Q: What surface does the binder cover? The target is a CarD-like/TRCF RNAP-interacting domain-containing protein from unclassified Lachnospiraceae, and the binder is a nanobody.

Target: MFQKKDIIYSETIGVCVVDDIVKLADNKKDTYQYYLLRSVAERKKKAYIPVENHTVQLRRLMTLQEAVAVQKEPDYEKKDTLVKGEVQYVIENSKNGERLTENNKMIVQNS

Starting nanobody: EVQLVESGGGVVQPGGSLRLSCVASRINLSNSRMAWYRQTPGNQRDWLATIRKRGKLKYADSVKGRFTVSRDNAKNTVYLQMNSLRPEDTALYYCRDTRNGYWGQGTLVTVSS

Structure prediction before any mutation:
Amino acid sequence: MFQKKDIIYSETIGVCVVDDIVKLADNKKDTYQYYLLRSVAERKKKAYIPVENHTVQLRRLMTLQEAVAVQKEPDYEKKDTLVKGEVQYVIENSKNGERLTENNKMIVQNS
Amino acid sequence: EVQLVESGGGVVQPGGSLRLSCVASRINLSNSRMAWYRQTPGNQRDWLATIRKRGKLKYADSVKGRFTVSRDNAKNTVYLQMNSLRPEDTALYYCRDTRNGYWGQGTLVTVSS
Repeated sequence: MFQKKDIIYSETIGVCVVDDIVKLADNKKDTYQYYLLRSVAERKKKAYIPVENHTVQLRRLMTLQEAVAVQKEPDYEKKDTLVKGEVQYVIENSKNGERLTENNKMIVQNS
Repeated sequence: EVQLVESGGGVVQPGGSLRLSCVASRINLSNSRMAWYRQTPGNQRDWLATIRKRGKLKYADSVKGRFTVSRDNAKNTVYLQMNSLRPEDTALYYCRDTRNGYWGQGTLVTVSS
């Protein structure tokens, strides 16, 4: 189960943030929980996806190692623009994280 | 949740053969673009082969002619048949759903006399 503020991947909107987890009633007045997902690339693009039994596939982001490996695939530049966007997101945000981690190690070594 | 599980890894002598399997759950592989990768210790993960939705195949030069990818839709499984194995083929082997971005956990292949 994902939490509010998690950054995840949706097969329909790509890299997205879990803006909220809300209760909505169906036509039979039963209530169910839904993720409110907002696209990172297109901030106005949102989706409500059931927490349970969703047909839209949701997953955690790939790792940096995996993103780098994906760039080596032939035809990487072609279809699957949502996955390409994920790879780019992971690389941009993991390099910043690695840079901060490297700076932290450098500070310890220089002290 | 979607899972890809590789199996069939093991120890084999140079010149030998192995068949790896990638079984999927909660996703239909017949409509997916699937790929095989491998990773040696201390190195980046490298692409080996792709099988597309309509059956088109691509191979990395390092394995072309020795490795064959196939699909069994009834078993929701993609295979990597590895022939004429060499010590440099020793690696963790991963399958991936390239359309949806899922990865398997890897299966170890060791080619050693």

A: It covers a highly charged patch of helix and loop, where the target's acidic Glu66, Glu73 and Asp75 mix with basic Arg59 and Lys72 and hydrophobic Ala69 and Val70. The nanobody meets it with its framework, CDR2 and CDR3. Numbering is sequential along each chain and follows no antibody scheme. All structures and outcomes here are computed, with no measurement behind them.

Q: After the binder swap Tyr102His, how well does it bind?

A: Probably far less well. In CDR3, Tyr102 rests against the target's Arg59, and histidine's smaller, more polar ring may cover that arginine poorly. The variant has no reliable modelled pose, so this is an inference.

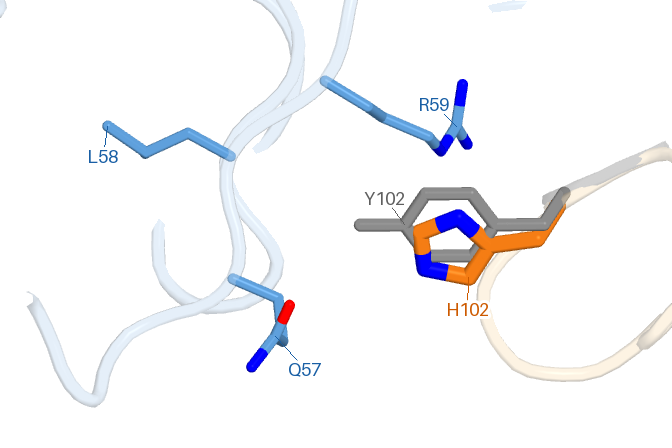
Tyr102His is shown near target Gln57, Leu58 and Arg59, with the old side chain gray, the new one orange and target residues blue. These views use one predicted model apiece and draw its polar contacts as dashes; only those that persist from model to model count as bonds in the text.

Q: Will Arg33Tyr let the starting design engage more strongly?

A: No, less strongly, by prediction. Arg33 in CDR1 has no steady partner and the variant's placement is uncertain, so contacts don't explain the loss.

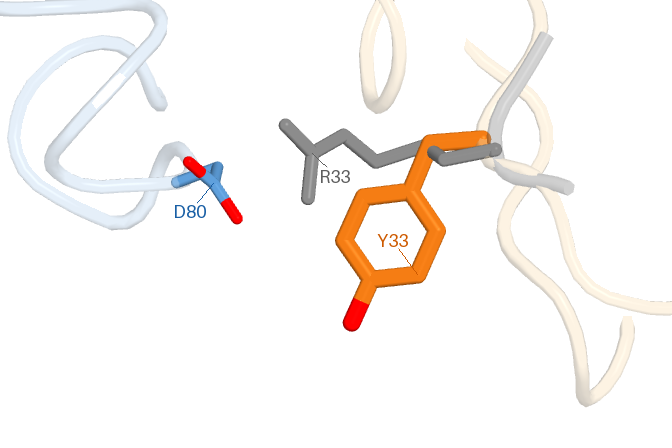
Arg33Tyr is shown with target Asp80.

Q: Is binding worse or better with Arg52Leu?

A: Predicted to be worse. Arg52 in CDR2 forms a salt bridge with the target's Asp75. Leucine's position is unclear, but it cannot supply that charge, which plausibly accounts for the drop.

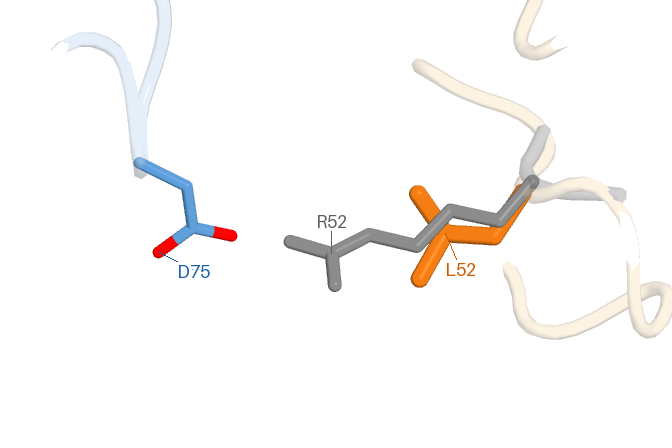
Arg52Leu is overlaid on the starting pose beside target Asp75.

Q: Does binding go down after Arg33Lys/Arg96Asp?

A: Yes, predicted binding falls steeply. Arg96 in CDR3 lies against the target's Val70 and pairs with its Glu73, which an aspartate might repel. No dependable pose emerges, and the swap at 33 may contribute too.

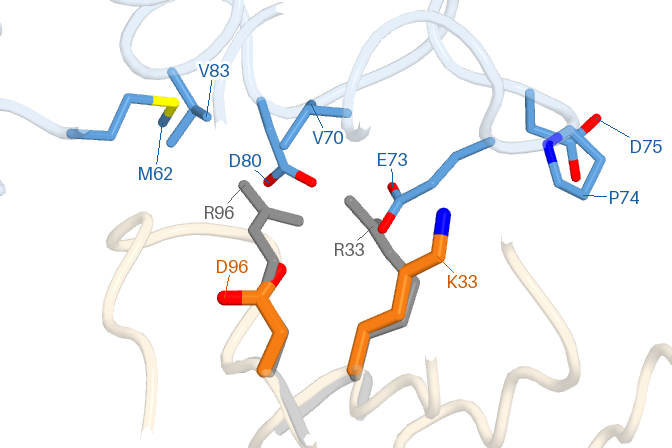
Arg33Lys/Arg96Asp is overlaid on the starting pose, with target residues including Val70, Glu73 and Asp75.

Q: How well does the Arg52Leu/Arg99Lys variant bind?

A: Probably less well than the start. Its pose is unresolved, but leucine again cannot bridge to the target's Asp75. Arg99 in CDR3 only grazes target Asp80 and Val83, and lysine there brings no evident rescue.

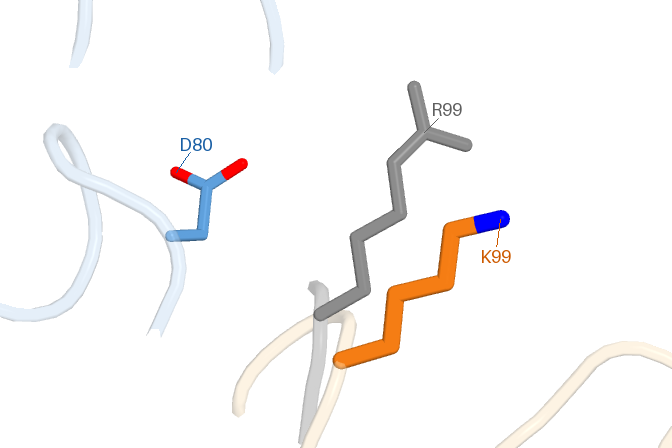
Arg99Lys is shown with target Asp80.

Q: Will Arg33Phe/Tyr102Trp give a stronger hold?

A: No, a weaker one is expected. Tryptophan may fit the target's Arg59 less well than tyrosine, though the variant cannot be placed reliably. Since an aromatic at 33 is unfavorable by itself in Arg33Tyr, either swap could be responsible.

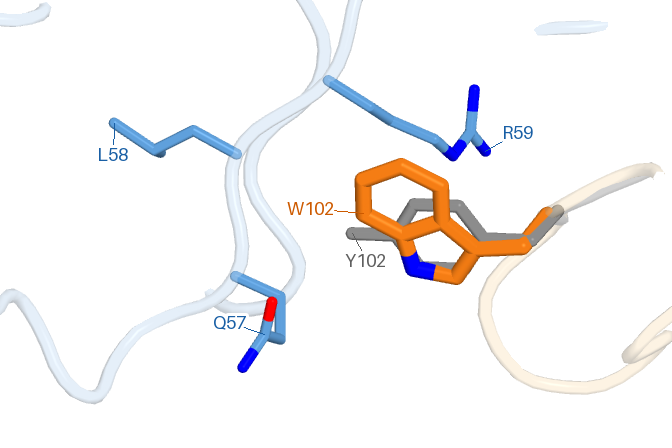
Tyr102Trp is shown with target Gln57, Leu58 and Arg59.

Q: Is Arg33Trp/Tyr102Phe worse or better?

A: Worse, as modelled, so the start remains the current lead. Phenylalanine keeps the ring that meets the target's Arg59 and drops the hydroxyl. With Arg33 also replaced and no clear pose, the hydroxyl's value stays unknown.

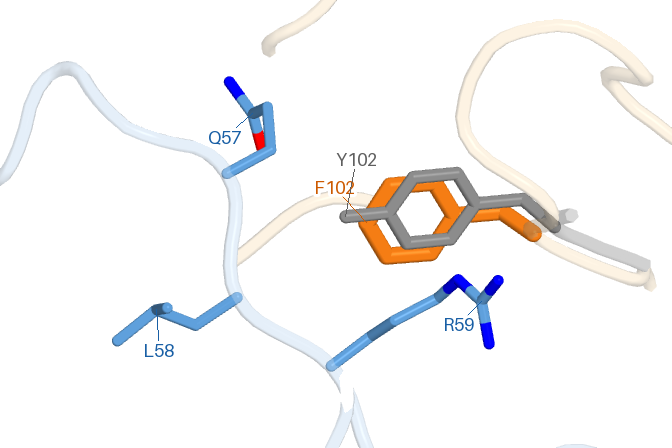
Tyr102Phe is shown with target Gln57, Leu58 and Arg59.

Q: Does binding drop with Thr98Pro/Gly101Asp?

A: Yes, a large drop is predicted. In CDR3, Thr98 leans on the target's Glu73, while Gly101 just brushes its Arg59 and Val83. Both swaps restrict the backbone and could distort the loop, but there is no trustworthy pose to confirm it.

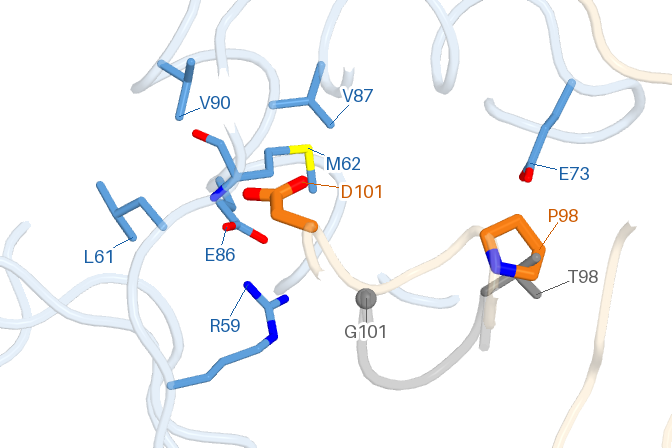
Thr98Pro/Gly101Asp is overlaid on the starting pose, with target residues including Arg59, Met62 and Glu73.

Q: After Thr98Ser/Gly101Asp, how well does it bind?

A: Probably far better, and this becomes the current lead. Ser98 trades packing against the target's Glu73 for a backbone hydrogen bond to its Lys79. Asp101 forms a salt bridge with that lysine, sits against target Met62 and Val83, and makes a backbone hydrogen bond to Arg59.

The pose also shifts. The binder's Arg33 now pairs with target Asp75, and its Asn100 and Tyr102 reach target Gln57, while framework Arg45 and Trp47 lose some packing. This variant differs from the previous one only at 98, which suggests that serine permits a loop shape that proline prevents.

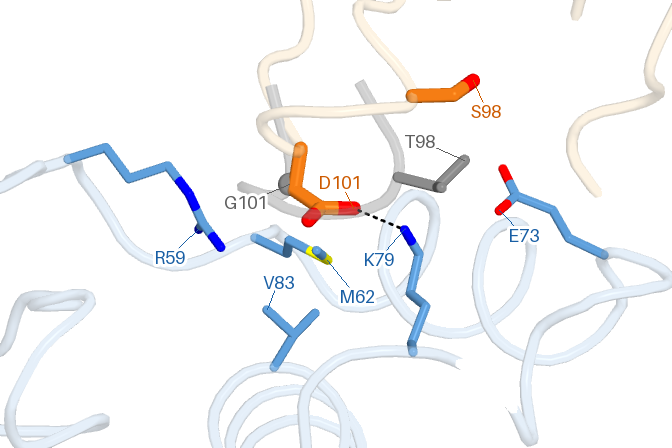
Thr98Ser/Gly101Asp is shown with target Arg59, Met62, Glu73, Lys79 and Val83.

Q: Will Ser98Gln/Tyr102Gln let this lead engage more strongly?

A: No, far less strongly, by prediction. Glutamine at 102 removes the ring lying against target Gln57 and Arg59, and at 98 it may disturb the backbone bond to Lys79. The pose is uncertain, and the two effects cannot be separated.

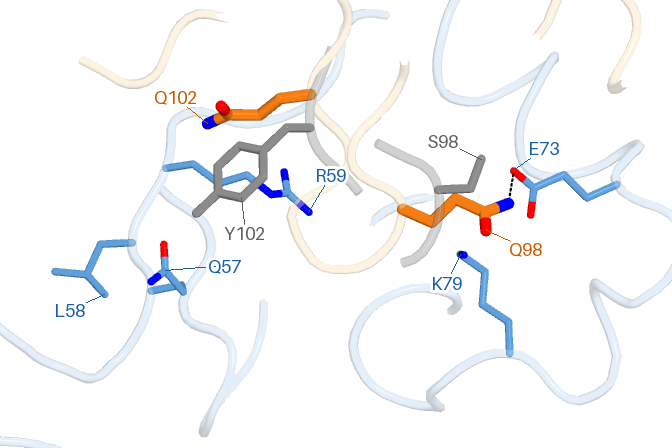
Ser98Gln/Tyr102Gln is shown with target residues including Gln57, Arg59, Glu73 and Lys79.

Q: Is binding worse or better with Asp101Asn?

A: Computed binding is far worse. Asparagine is nearly the same size as aspartate but neutral. Although the variant has no settled pose, this single swap points to the salt bridge with the target's Lys79 as a major support.

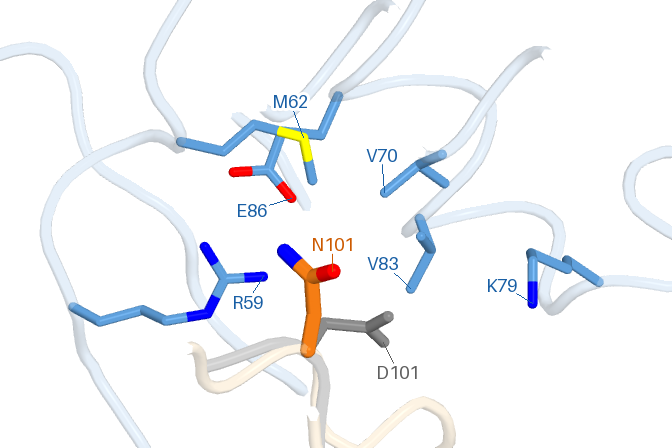
Asp101Asn is shown with target residues including Arg59, Met62, Lys79 and Val83.

Q: Does binding go down after Asn28Thr?

A: No, it is predicted to rise, and Thr28 joins Ser98 and Asp101 in the current lead. Neither residue at this CDR1 position makes steady contact with the target, so the contacts leave the gain unexplained.

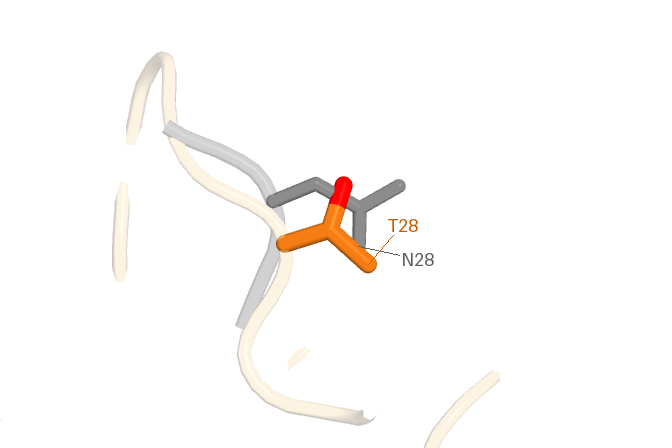
Asn28Thr is shown with no target residue near enough to draw.

Q: How well does it bind with Ser98Trp?

A: Probably less well than the current lead. Tryptophan keeps the backbone bond to the target's Lys79, presses against that residue and Asp75, and hydrogen bonds to Glu73. However, the binder's Asp101 loses its backbone bond to target Arg59. The bulky ring may gain its contacts at the expense of the rest of the loop.

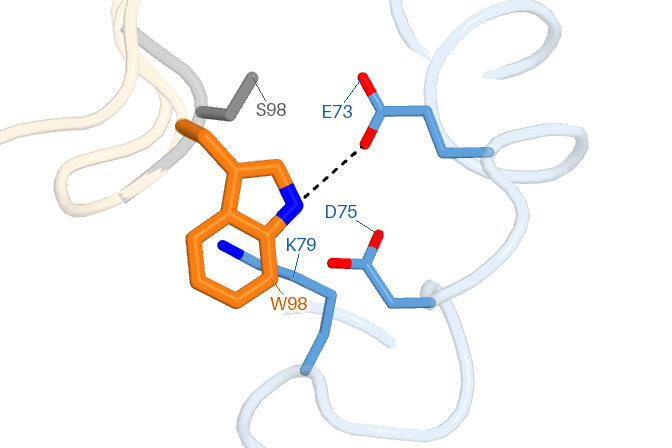
Ser98Trp is shown with target Glu73, Asp75 and Lys79.

Q: Will Ser98Leu/Tyr102Arg strengthen the interaction?

A: No, it is expected to be much weaker. Arginine puts a positive charge where tyrosine meets the target's Arg59, inviting repulsion, and leucine may unsettle the backbone bond to its Lys79. With paired swaps and no reliable pose, both ideas are tentative.

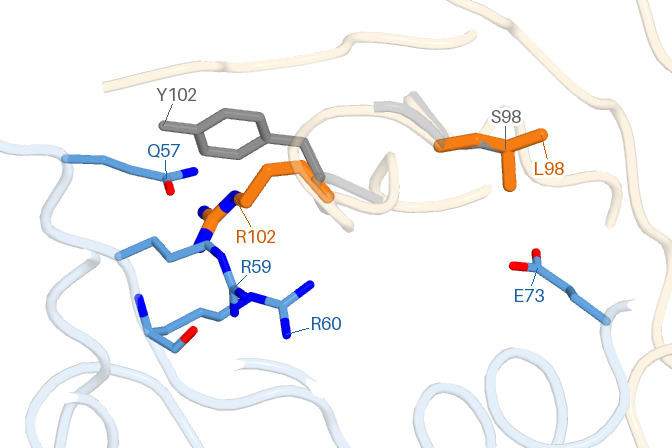
Ser98Leu/Tyr102Arg is overlaid on the earlier pose with target Gln57, Arg59, Arg60 and Glu73.

Q: Is Ser32Asn/Lys58Arg worse or better?

A: Neither; predicted binding is about level, and the current lead stays. These CDR1 and CDR2 positions have no steady target contact in either the lead or the variant. The backbone bond from binder Asp101 to target Arg59 disappears here too, so its loss alone probably doesn't explain Ser98Trp.

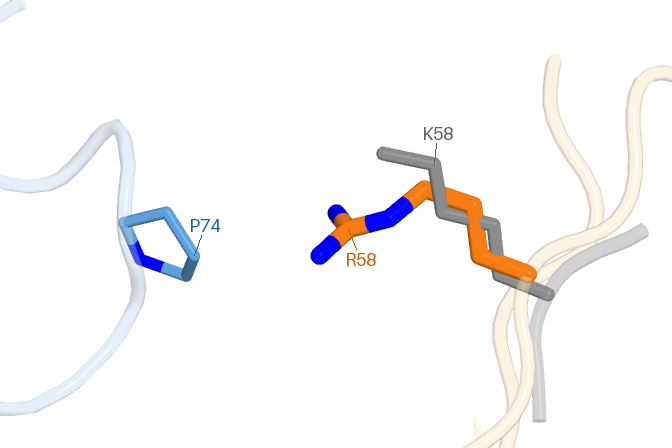
Lys58Arg is shown with target Pro74.

Q: Does binding fall with Arg96Lys/Ser98Thr?

A: Yes, sharply, in the prediction. Arg96 pairs with the target's Glu73 while lying near its positive Lys79, and lysine may not reproduce that geometry. Threonine restores a branched side chain that could hinder the backbone bond from 98 to Lys79. The pose is unclear, and neither swap can be singled out.

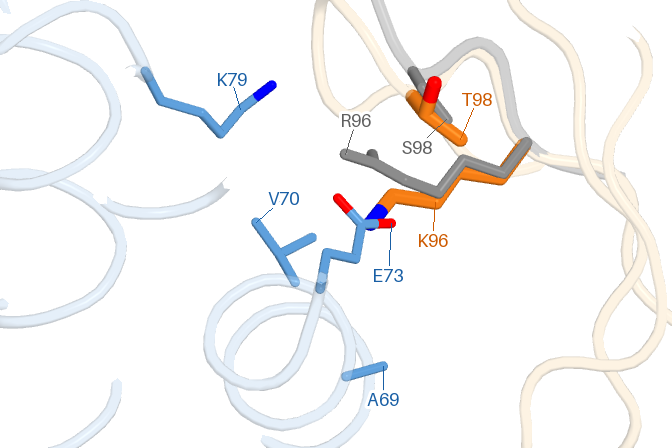
Arg96Lys/Ser98Thr is overlaid on the earlier pose with target Ala69, Val70, Glu73 and Lys79.

Q: After Arg52Lys/Asp101Tyr, how well does it bind?

A: Probably far less well. Tyr101 contacts target Met62, Val70, Lys79 and Val83, but offers Lys79 only a hydrogen bond in place of the salt bridge. The pose shifts, adding some framework contacts while Gln39 loses its packing and Ser98 and Asn100 lose their backbone bonds to the target. Binder position 52 has no steady partner in either design, so the lost charge at 101 is the likelier cause.

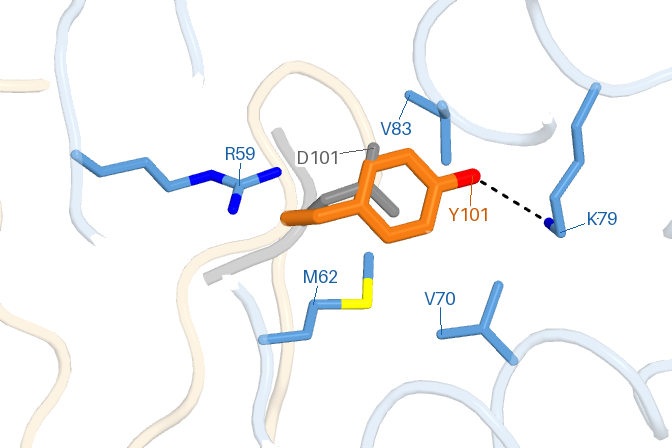
Asp101Tyr is shown with target Arg59, Met62, Val70, Lys79 and Val83.

Q: Which design comes out best overall?

A: The one carrying Asn28Thr/Thr98Ser/Gly101Asp. It is predicted to bind far better than the start, with moderate confidence in its interface.

Its sequence: EVQLVESGGGVVQPGGSLRLSCVASRITLSNSRMAWYRQTPGNQRDWLATIRKRGKLKYADSVKGRFTVSRDNAKNTVYLQMNSLRPEDTALYYCRDSRNDYWGQGTLVTVSS

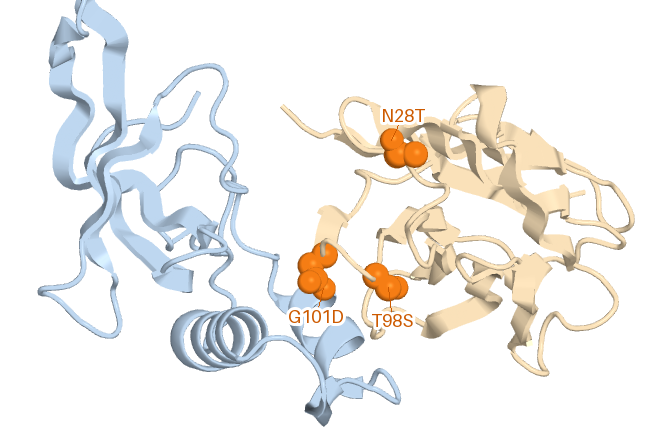
The whole final complex is shown with the target pale blue, the binder pale orange and the side chains that differ from the start as orange spheres.

Q: What does this target want from a binder?

A: The predictions favor a CDR3 that matches the target's charges: aspartate at 101 for Lys79 and arginine at 96 for Glu73. They also favor a small serine at 98, with its backbone bond to Lys79, and tyrosine at 102 against target Gln57 and Arg59. In CDR1, Arg33 pairs with target Asp75, and Thr28 helps for reasons the contacts don't show. Framework Tyr37, Gln39, Gln44, Arg45 and Trp103 cover the target from Gln65 to Glu73, though no variant tests them.

The predictions disfavor a neutral residue at 101, proline or tryptophan at 98, and histidine at 102. Variants replacing Arg33 also fare poorly, as do those replacing Arg96, though the latter always carry a second swap. On this surface, well-placed charges and a loop that fits appear to matter more than extra contact from bigger side chains.